# Designing a minibinder against a Thermoproteaceae HEPN domain

The target was a HEPN domain-containing protein from Thermoproteaceae.

Target sequence: MHIKWLERHTRHFQQALAAFETGDEAAACYNAYVSIEALIKGALGFDPYGEVHNVKRLPALVREAFRGQPPRDVEKCAYCLERQAFSGDGATCIKCAELISEAIYQLLGRG

Starting binder: EKSEEEQKRFLKRVLRSLTSAFLTALEKNPNISVEAFIQLWSLILKMARIARKPEPTDEDFTEIMALREKIRELMASL

In silico complex, binder last:
Amino acid sequence: MHIKWLERHTRHFQQALAAFETGDEAAACYNAYVSIEALIKGALGFDPYGEVHNVKRLPALVREAFRGQPPRDVEKCAYCLERQAFSGDGATCIKCAELISEAIYQLLGRG
Amino acid sequence: EKSEEEQKRFLKRVLRSLTSAFLTALEKNPNISVEAFIQLWSLILKMARIARKPEPTDEDFTEIMALREKIRELMASL
């Protein structure tokens, strides 16, 4: 995994937490989605500086990271983040992002 | 003796400061291993989860202080 993806993941996760603190629920959910997208693209080995030719939605990226068999709760959280990206409940979005992150960190640590 | 509200606000300030310092360290150390990243960031996320609890217990505050010290030690070793 290229470290730039981890930097993007961390930055956007921090922005989600900060937005939630100020009551900006939409910004919290948007940044949670982008944070997890960055983490999963990194786990899939995407080039952080390459051209973007294949824009997949988050549930599809999650399924690809787990070779088609994601844990049910992880897949459910991916749909939750996708559904809530612009107008959701910030606490739920952050909780979903934490759950997906923990599962991806375990996957990366098996390497 | 600080109120529960003041204690929560202090913990959130500490968390924000540690996360900002970690982001800076990532920018300055592009060769940090994925393992080191996961170790440190996972502790920061655990602290953030506890700090968001509406009614943290005494055990939660003890855990947050322990996490803060471990995060400081790991950051100092970068």
């Amino acid at each position: 995994m290229h470290i730039k993806w981890l930097e993007r993941h961390t930055r956007h996760f921090q922005q989600a937490l900060a937005a939630f603190e100020t009551g900006d629920e939409a910004a919290a959910c948007y940044n949670a989605y982008v944070s997890i997208e960055a983490l999963i693209k990194g786990a899939l080995g995407f080039d952080p500086y390459g051209e973007v030719h294949n824009v997949k939605r988050l549930p599809a990226l999650v399924r690809e990271a787990f070779r088609g068999q994601p844990p049910r709760d992880v897949e459910k959280c991916a749909y939750c983040l996708e559904r809530q990206a612009f107008s959701g409940d910030g606490a739920t979005c952050i909780k979903c992002a934490e759950l997906i992150s923990e599962a991806i960190y375990q996957l990366l640590g098996r390497g | 003796e600080k109120s529960e509200e003041e204690q929560k606000r202090f913990l959130k300030r500490v968390l924000r400061s540690l996360t900002s310092a970690f982001l800076t360290a990532l920018e300055k150390n592009p060769n940090i291993s994925v393992e080191a990243f996961i170790q440190l960031w996972s502790l920061i996320l655990k602290m953030a989860r506890i700090a968001r609890k509406p009614e943290p217990t005494d055990e939660d505050f003890t855990e947050i202080m322990a996490l803060r010290e471990k995060i400081r030690e790991l950051m100092a070793s970068l």

Every structure and every effect on binding below was computed, and none was measured.

## 1. I32→A and V34→I

As long as I32→A and V34→I were included, the binder was predicted to outbind the starting design. In the binder's loop, A32 gave up isoleucine's contact with target I3. In helix 2, the larger I34 kept valine's contact with target L6 and also reached M1 and I3, while binder F37 picked up I3. Better coverage of this hydrophobic patch may explain the gain, though neither change was tested alone. This candidate became the parent, the best design so far and the basis for further changes.

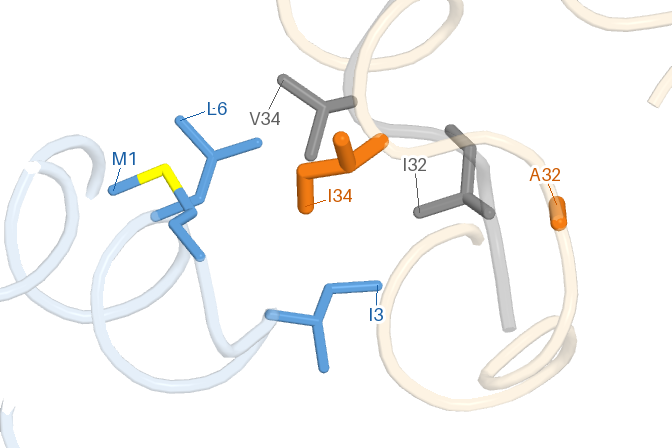
V34→I and I32→A near target M1, I3 and L6, with old side chains gray, new ones orange and target residues blue. Only one of the repeated predictions is pictured each time, with dashes for its possible hydrogen bonds; some don't hold up in repeat predictions, and the text doesn't count them.

## 2. W41→L, L45→W and R52→N

Model output for W41→L, L45→W and R52→N, all in helix 2, indicated essentially unaltered binding. Binder W41 had hydrogen-bonded to target H9 and Y105 and lain against T10 and F13; leucine touched only Y105. The new W45 kept leucine's contacts with target F13 and Y105, added A97, E98 and S101, and hydrogen-bonded to Y105. N52 replaced a salt bridge to target E98 with a hydrogen bond. Moving the large ring one helical turn may have balanced the losses. The parent stayed.

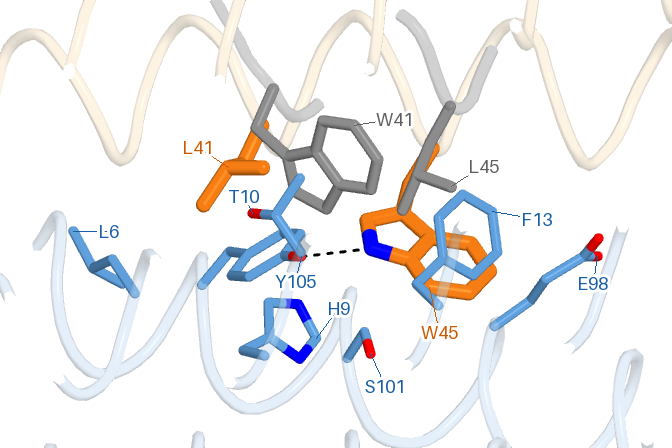
L45→W and W41→L near target H9, T10, F13, E98 and Y105.

## 3. F22→N

Once F22→N was in the sequence, predicted affinity was far lower, and the binder could not be placed reliably on the target. In helix 1, phenylalanine had rested against target L6 and T10. A small polar amide probably could not replace that broad nonpolar surface. The change was dropped.

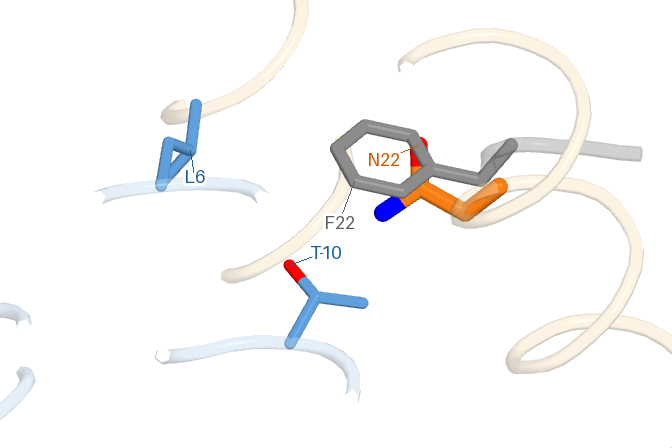
F22→N beside target L6 and T10.

## 4. L23→I

With L23→I, the binder was expected to grip the target about as well as the parent. Leucine in helix 1 had touched target T10, whereas isoleucine found no consistent partner. That contact seemed dispensable, at least while the side chain remained hydrophobic. The parent kept L23.

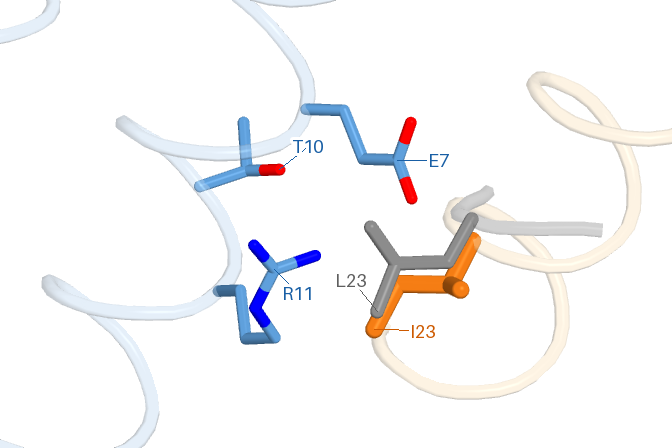
L23→I near target E7, T10 and R11.

## 5. L26→K, L45→W and R52→N

Following L26→K, L45→W and R52→N, modelled binding was far weaker, with no dependable binding geometry. In helix 1, L26 had covered target I3 and E7. The two helix 2 changes had been tolerated in candidate 2, but alongside W41→L. A charged lysine beside hydrophobic target I3, or crowding between binder W41 and W45, could therefore have been responsible. None of the changes was kept.

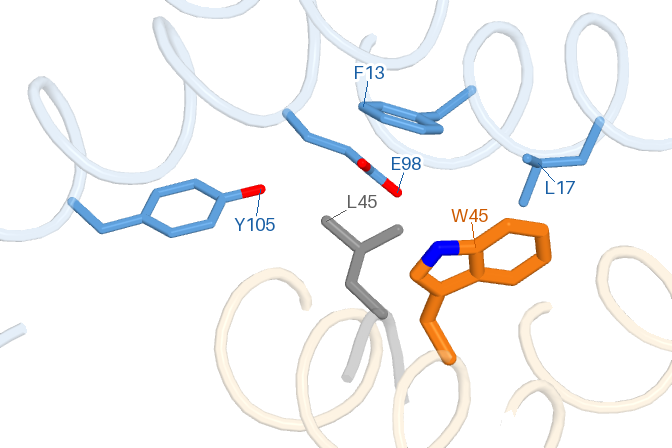
L45→W near target F13, L17, E98 and Y105, with the candidate laid onto the earlier design's pose.

## 6. T19→S and L45→Y

The computed effect of T19→S and L45→Y on binding was strongly unfavorable, and the arrangement of the complex became uncertain. Binder T19, in helix 1, had touched target Q14, while L45 had met F13 and Y105. Serine removed a methyl group, and tyrosine added a bulky ring one turn from binder W41. Crowding was again plausible but unproven. The parent stood.

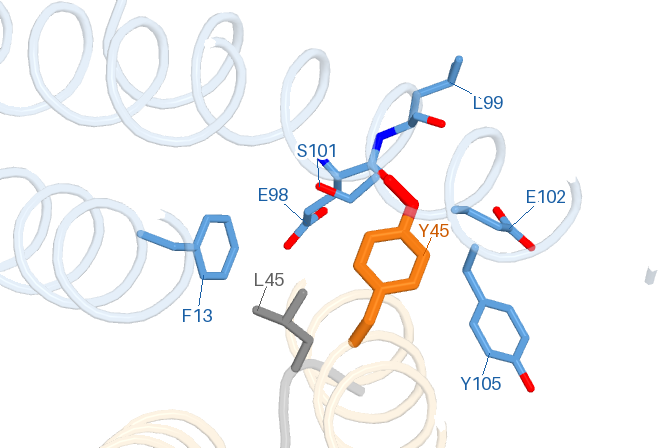
L45→Y among target F13, E98, S101, E102 and Y105.

## 7. F22→H, L23→T and F37→N

As long as F22→H, L23→T and F37→N were present, the binder was predicted to underperform the parent. H22 lost target L6 and only grazed T10, and T23 touched target R11 instead of T10. In helix 2, N37 lost target I3 and merely brushed L6. All three side chains became more polar, which probably suited this largely nonpolar surface poorly. They were discarded.

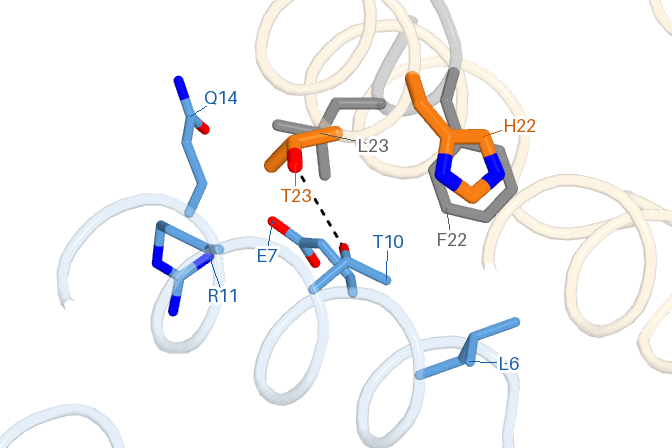
L23→T and F22→H near target L6, T10, R11 and Q14.

## 8. K12→P

Model output for K12→P pointed to improved binding. Lysine in helix 1 had formed a salt bridge with target E21, while proline only skimmed L17 and F20. Nearby, binder L15 and R16 gained contact with target L17, and R16 also reached A18, although binder W41 lost its hydrogen bonds to H9 and Y105. Proline restricts the backbone and often bends a helix, so it may have helped by reseating its neighbors. This candidate became the parent.

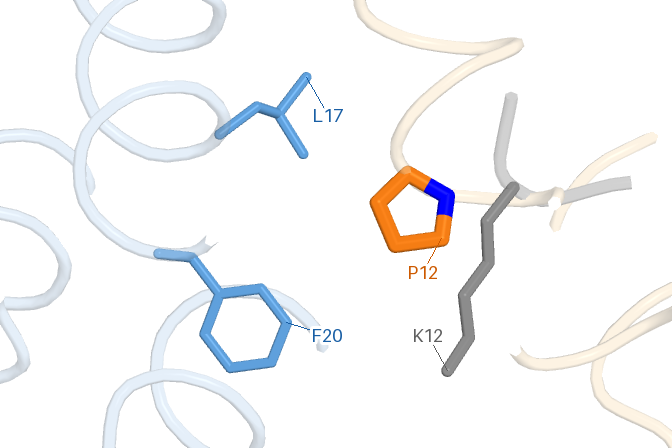
K12→P near target L17 and F20, with the old binder laid onto the new pose.

## 9. R16→T, L23→E and F37→M

Once R16→T, L23→E and F37→M were introduced, expected affinity was lower, and the binder shifted on the target. In helix 1, T16 lost arginine's salt bridge with target E21 and its contacts with L17 and A18. E23 traded packing against target T10 and R11 for a hydrogen bond to T10. M37 hardly reached target L6, where phenylalanine had covered both I3 and L6. Any of these losses could have contributed, and the parent was retained.

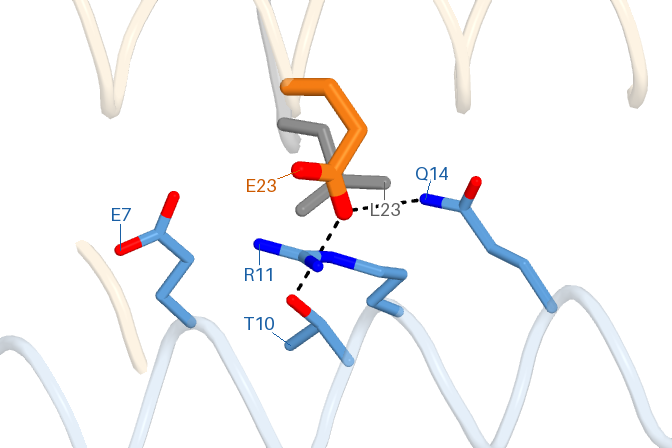
L23→E near target E7, T10, R11 and Q14.

## 10. F37→M and S42→I

With F37→M and S42→I, both in helix 2, the binder's predicted grip was much worse. Flexible methionine made only glancing contact with target I3 and L6, where the phenyl ring had rested. I42 met target Y105 more fully than serine had, but this either failed to compensate or carried its own cost. Neither change was kept.

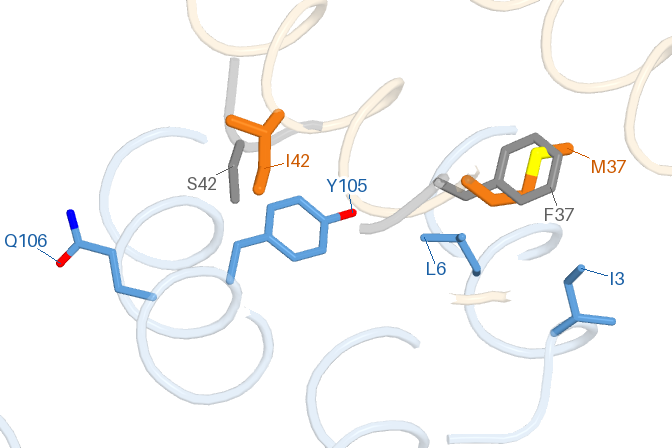
F37→M and S42→I near target I3, L6, Y105 and Q106.

## 11. L15→I, T19→L and L23→Q

Following L15→I, T19→L and L23→Q, all in helix 1, the binder was computed to bind much more weakly. I15 loosened the contact with target L17, while L19 kept threonine's partners, target T10 and Q14. Q23 stayed against target T10 and hydrogen-bonded to the backbone of E7, but lost R11. Binder E27 also came near target E7, where two negative charges may have repelled each other. No single cause stood out, and the parent stayed.

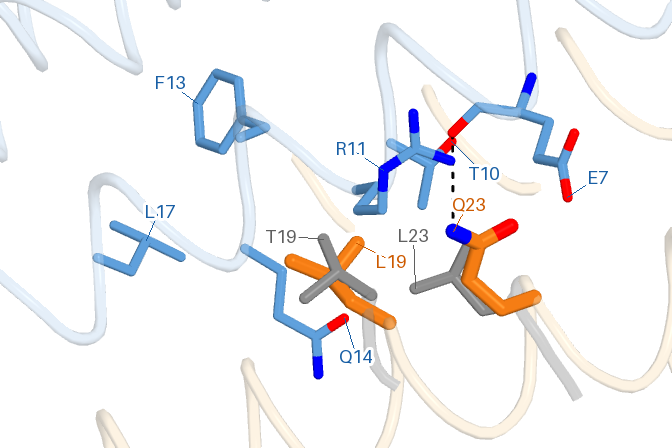
T19→L and L23→Q near target E7, T10, R11 and Q14.

## 12. L23→T, L26→I and F37→Y

The predicted effect of L23→T, L26→I and F37→Y on binding was very unfavorable. T23 lost target T10 and R11 and only brushed Q14. I26 still met target I3 and E7, and Y37 still met I3 and L6, but binder L15 and R16 lost target L17. Two new β-branched residues in helix 1, or a hydroxyl on the hydrophobic patch, may have fitted poorly despite the similar contacts. The candidate was set aside.

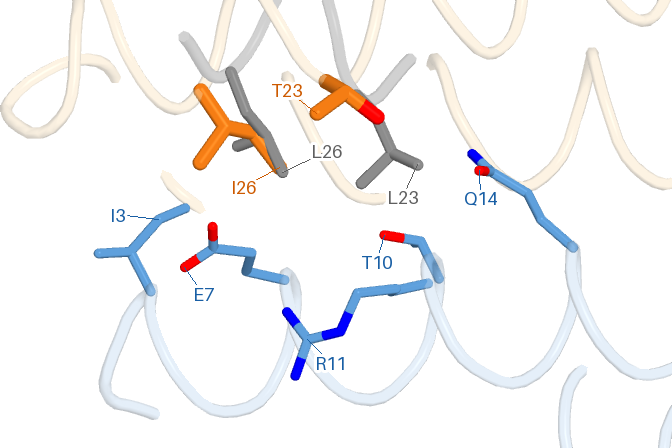
L26→I and L23→T near target I3, E7, T10, R11 and Q14.

## 13. F37→L

As long as F37→L was included, the binder was expected to fall short of the parent. Leucine touched target I3 and L6, just as phenylalanine had. Elsewhere, binder L15 and R16 left target L17, and binder E27 approached the similarly charged target E7. This lone change suggested that hydrophobicity was not enough at position 37, and that the ring's size or shape helped seat the binder. F37 was retained.

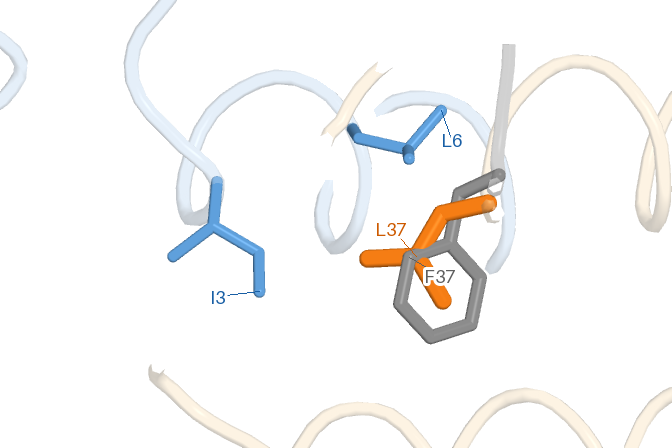
F37→L beside target I3 and L6.

## 14. F22→Y and R49→H

Model output for F22→Y and R49→H indicated severely impaired binding. Y22 kept target T10 but lost L6. In helix 2, H49 replaced arginine's salt bridge to target E102 with a hydrogen bond to E98. Histidine is shorter and mostly uncharged, so it was probably a poorer partner for these glutamates, though the tyrosine hydroxyl could also have hurt. The parent remained.

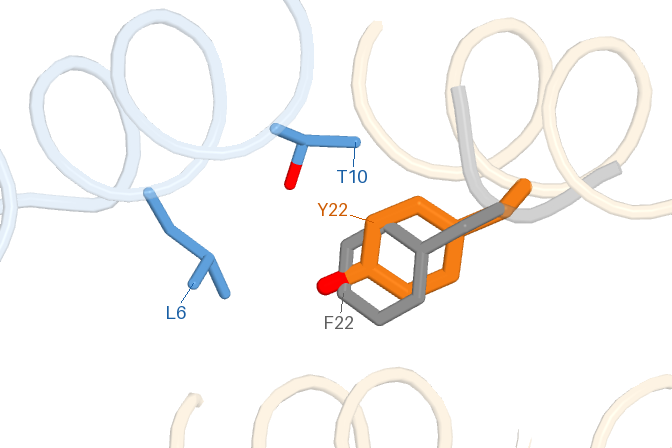
F22→Y beside target L6 and T10.

## 15. R13→H, A48→N and R49→N

Once R13→H, A48→N and R49→N were in place, computed affinity was far lower. In helix 1, H13 lost arginine's faint contact with target E21. In helix 2, N48 touched target L17, whereas alanine had just grazed E98. N49 hydrogen-bonded to target E98, but the salt bridge to E102 was gone. Losing two positive charges near acidic target residues may have been costly. All three changes were dropped.

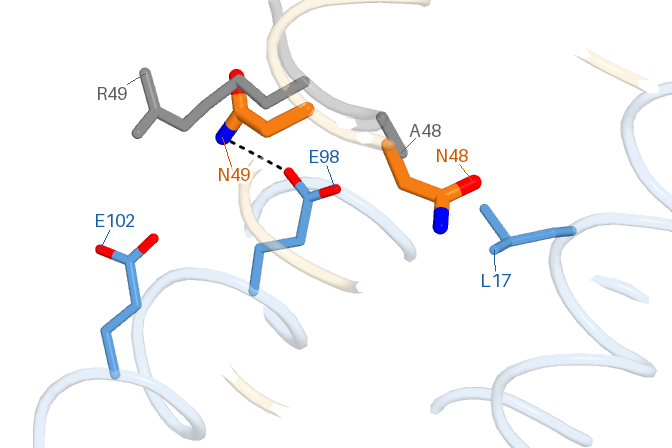
R49→N and A48→N near target L17, E98 and E102, with the old binder laid onto the new pose.

## 16. S20→N and R49→K

With S20→N and R49→K, the modelled grip on the target was much poorer. In helix 1, N20 hydrogen-bonded to target Q14, which serine had scarcely reached. K49 preserved the salt bridge to target E102 and also touched E98, so the local contacts did not explain the decline. Since every candidate lacking R49 had fared badly, arginine's broad guanidinium group may have mattered beyond its charge. The parent was unchanged.

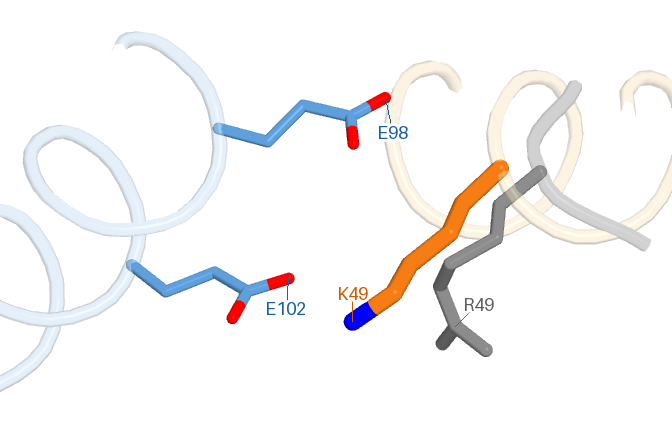
R49→K near target E98 and E102, with the old binder laid onto the new pose.

## 17. W41→L

Following W41→L, the binder was predicted to bind about as strongly as before. Tryptophan had lain against target H9, T10, F13 and Y105 and hydrogen-bonded to T10, while leucine kept only Y105. Meanwhile, binder T19 gained a hydrogen bond to target Q14, and binder L23 and L26 reached target E7 and L6, respectively. These adjustments in helix 1 may have offset the missing ring. The parent kept W41.

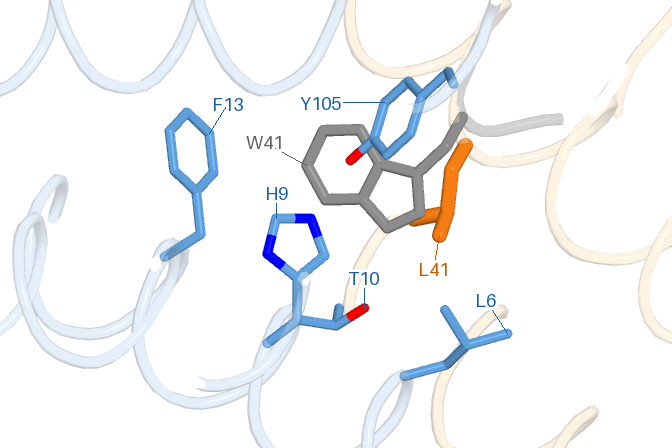
W41→L among target L6, H9, T10, F13 and Y105.

## 18. S20→N, W41→L and L45→Q

The computed effect of S20→N, W41→L and L45→Q on binding was favorable. N20 again turned serine's slight contact with target Q14 into a hydrogen bond. L41 touched target H9 and Y105, giving up T10 and F13. Q45 kept target E98 and Y105 but lost S101 and E102, and its amide may have suited this partly acidic surface. Binder L15 and R16 lost target L17, so those contacts appeared not to be essential. Because W41→L alone had been neutral, the gain probably involved N20, Q45 or the combination. This candidate became the parent.

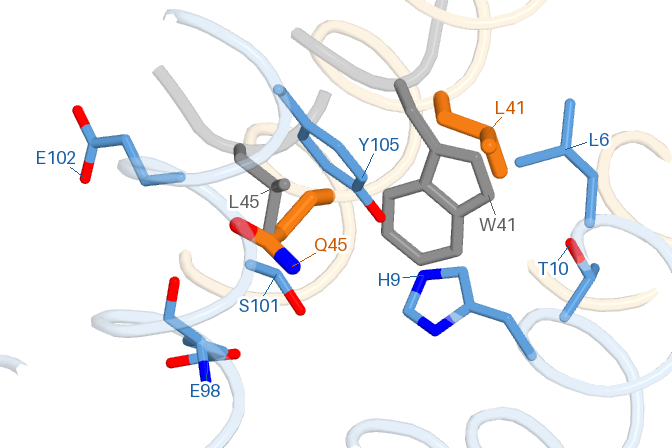
W41→L and L45→Q near target H9, T10, E98, E102 and Y105.

## 19. P12→Y and S42→T

As long as P12→Y and S42→T were included, the binder was predicted to track the parent closely. Y12 only grazed target E21, as proline had, and T42 stayed as marginal to target Y105 as serine. Both sat at the fringe of the interface, and proline itself appeared replaceable in this setting. The parent stayed.

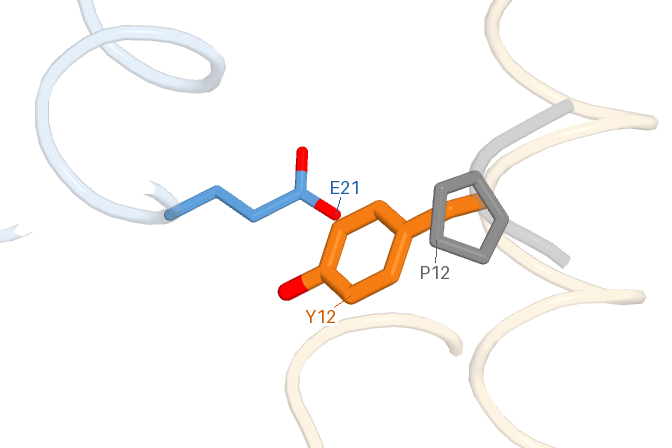
P12→Y near target E21.

## The best design and what the target favors

Candidate 18 was the best overall, carrying K12→P, S20→N, I32→A, V34→I, W41→L and L45→Q. It was predicted to bind far better than the starting design, with a confidently modelled interface.

Final binder: EKSEEEQKRFLPRVLRSLTNAFLTALEKNPNASIEAFIQLLSLIQKMARIARKPEPTDEDFTEIMALREKIRELMASL

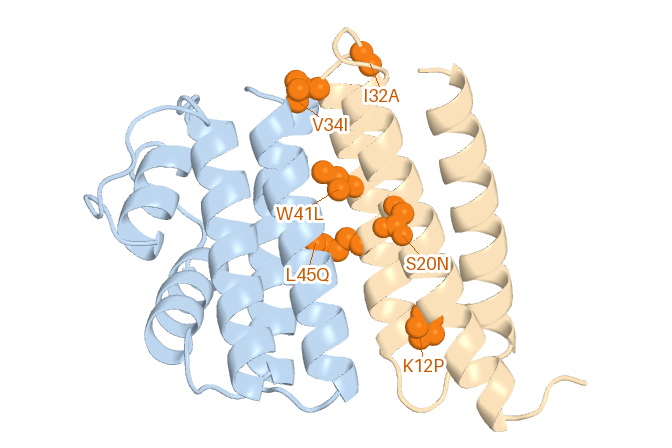
The whole final complex, with the target pale blue, the binder pale orange and side chains that differ from the start as orange spheres.

On binder helix 1, the predictions favored phenylalanine at 22 against target T10, and hydrophobic side chains at 23 and 26, where leucines covered target L6, E7, T10 and R11. Small polar residues suited target Q14, with binder T19 resting against it and N20 forming a hydrogen bond.

On helix 2, they favored phenylalanine at 37, even though it was not among the final design's main contacts. Binder I38, never varied, met target L6, Y105 and L108. Position 41 accepted tryptophan or leucine beside target H9 and Y105, and L41 with Q45 was the best pairing seen. Arginine was favored at 49, near target E98 and E102, although it was never changed alone. Binder R52 formed a salt bridge with target E98 but had been replaceable in one combination.

The predictions argued most directly against asparagine at binder position 22 and leucine at 37. Evidence from combined changes also discouraged polar residues at 22, 23, 26 and 37, a large aromatic at 45 while W41 remained, and any of the tested replacements for T19 or R49. Throughout, the fit of the whole interface seemed to matter more to predicted binding than any one added contact.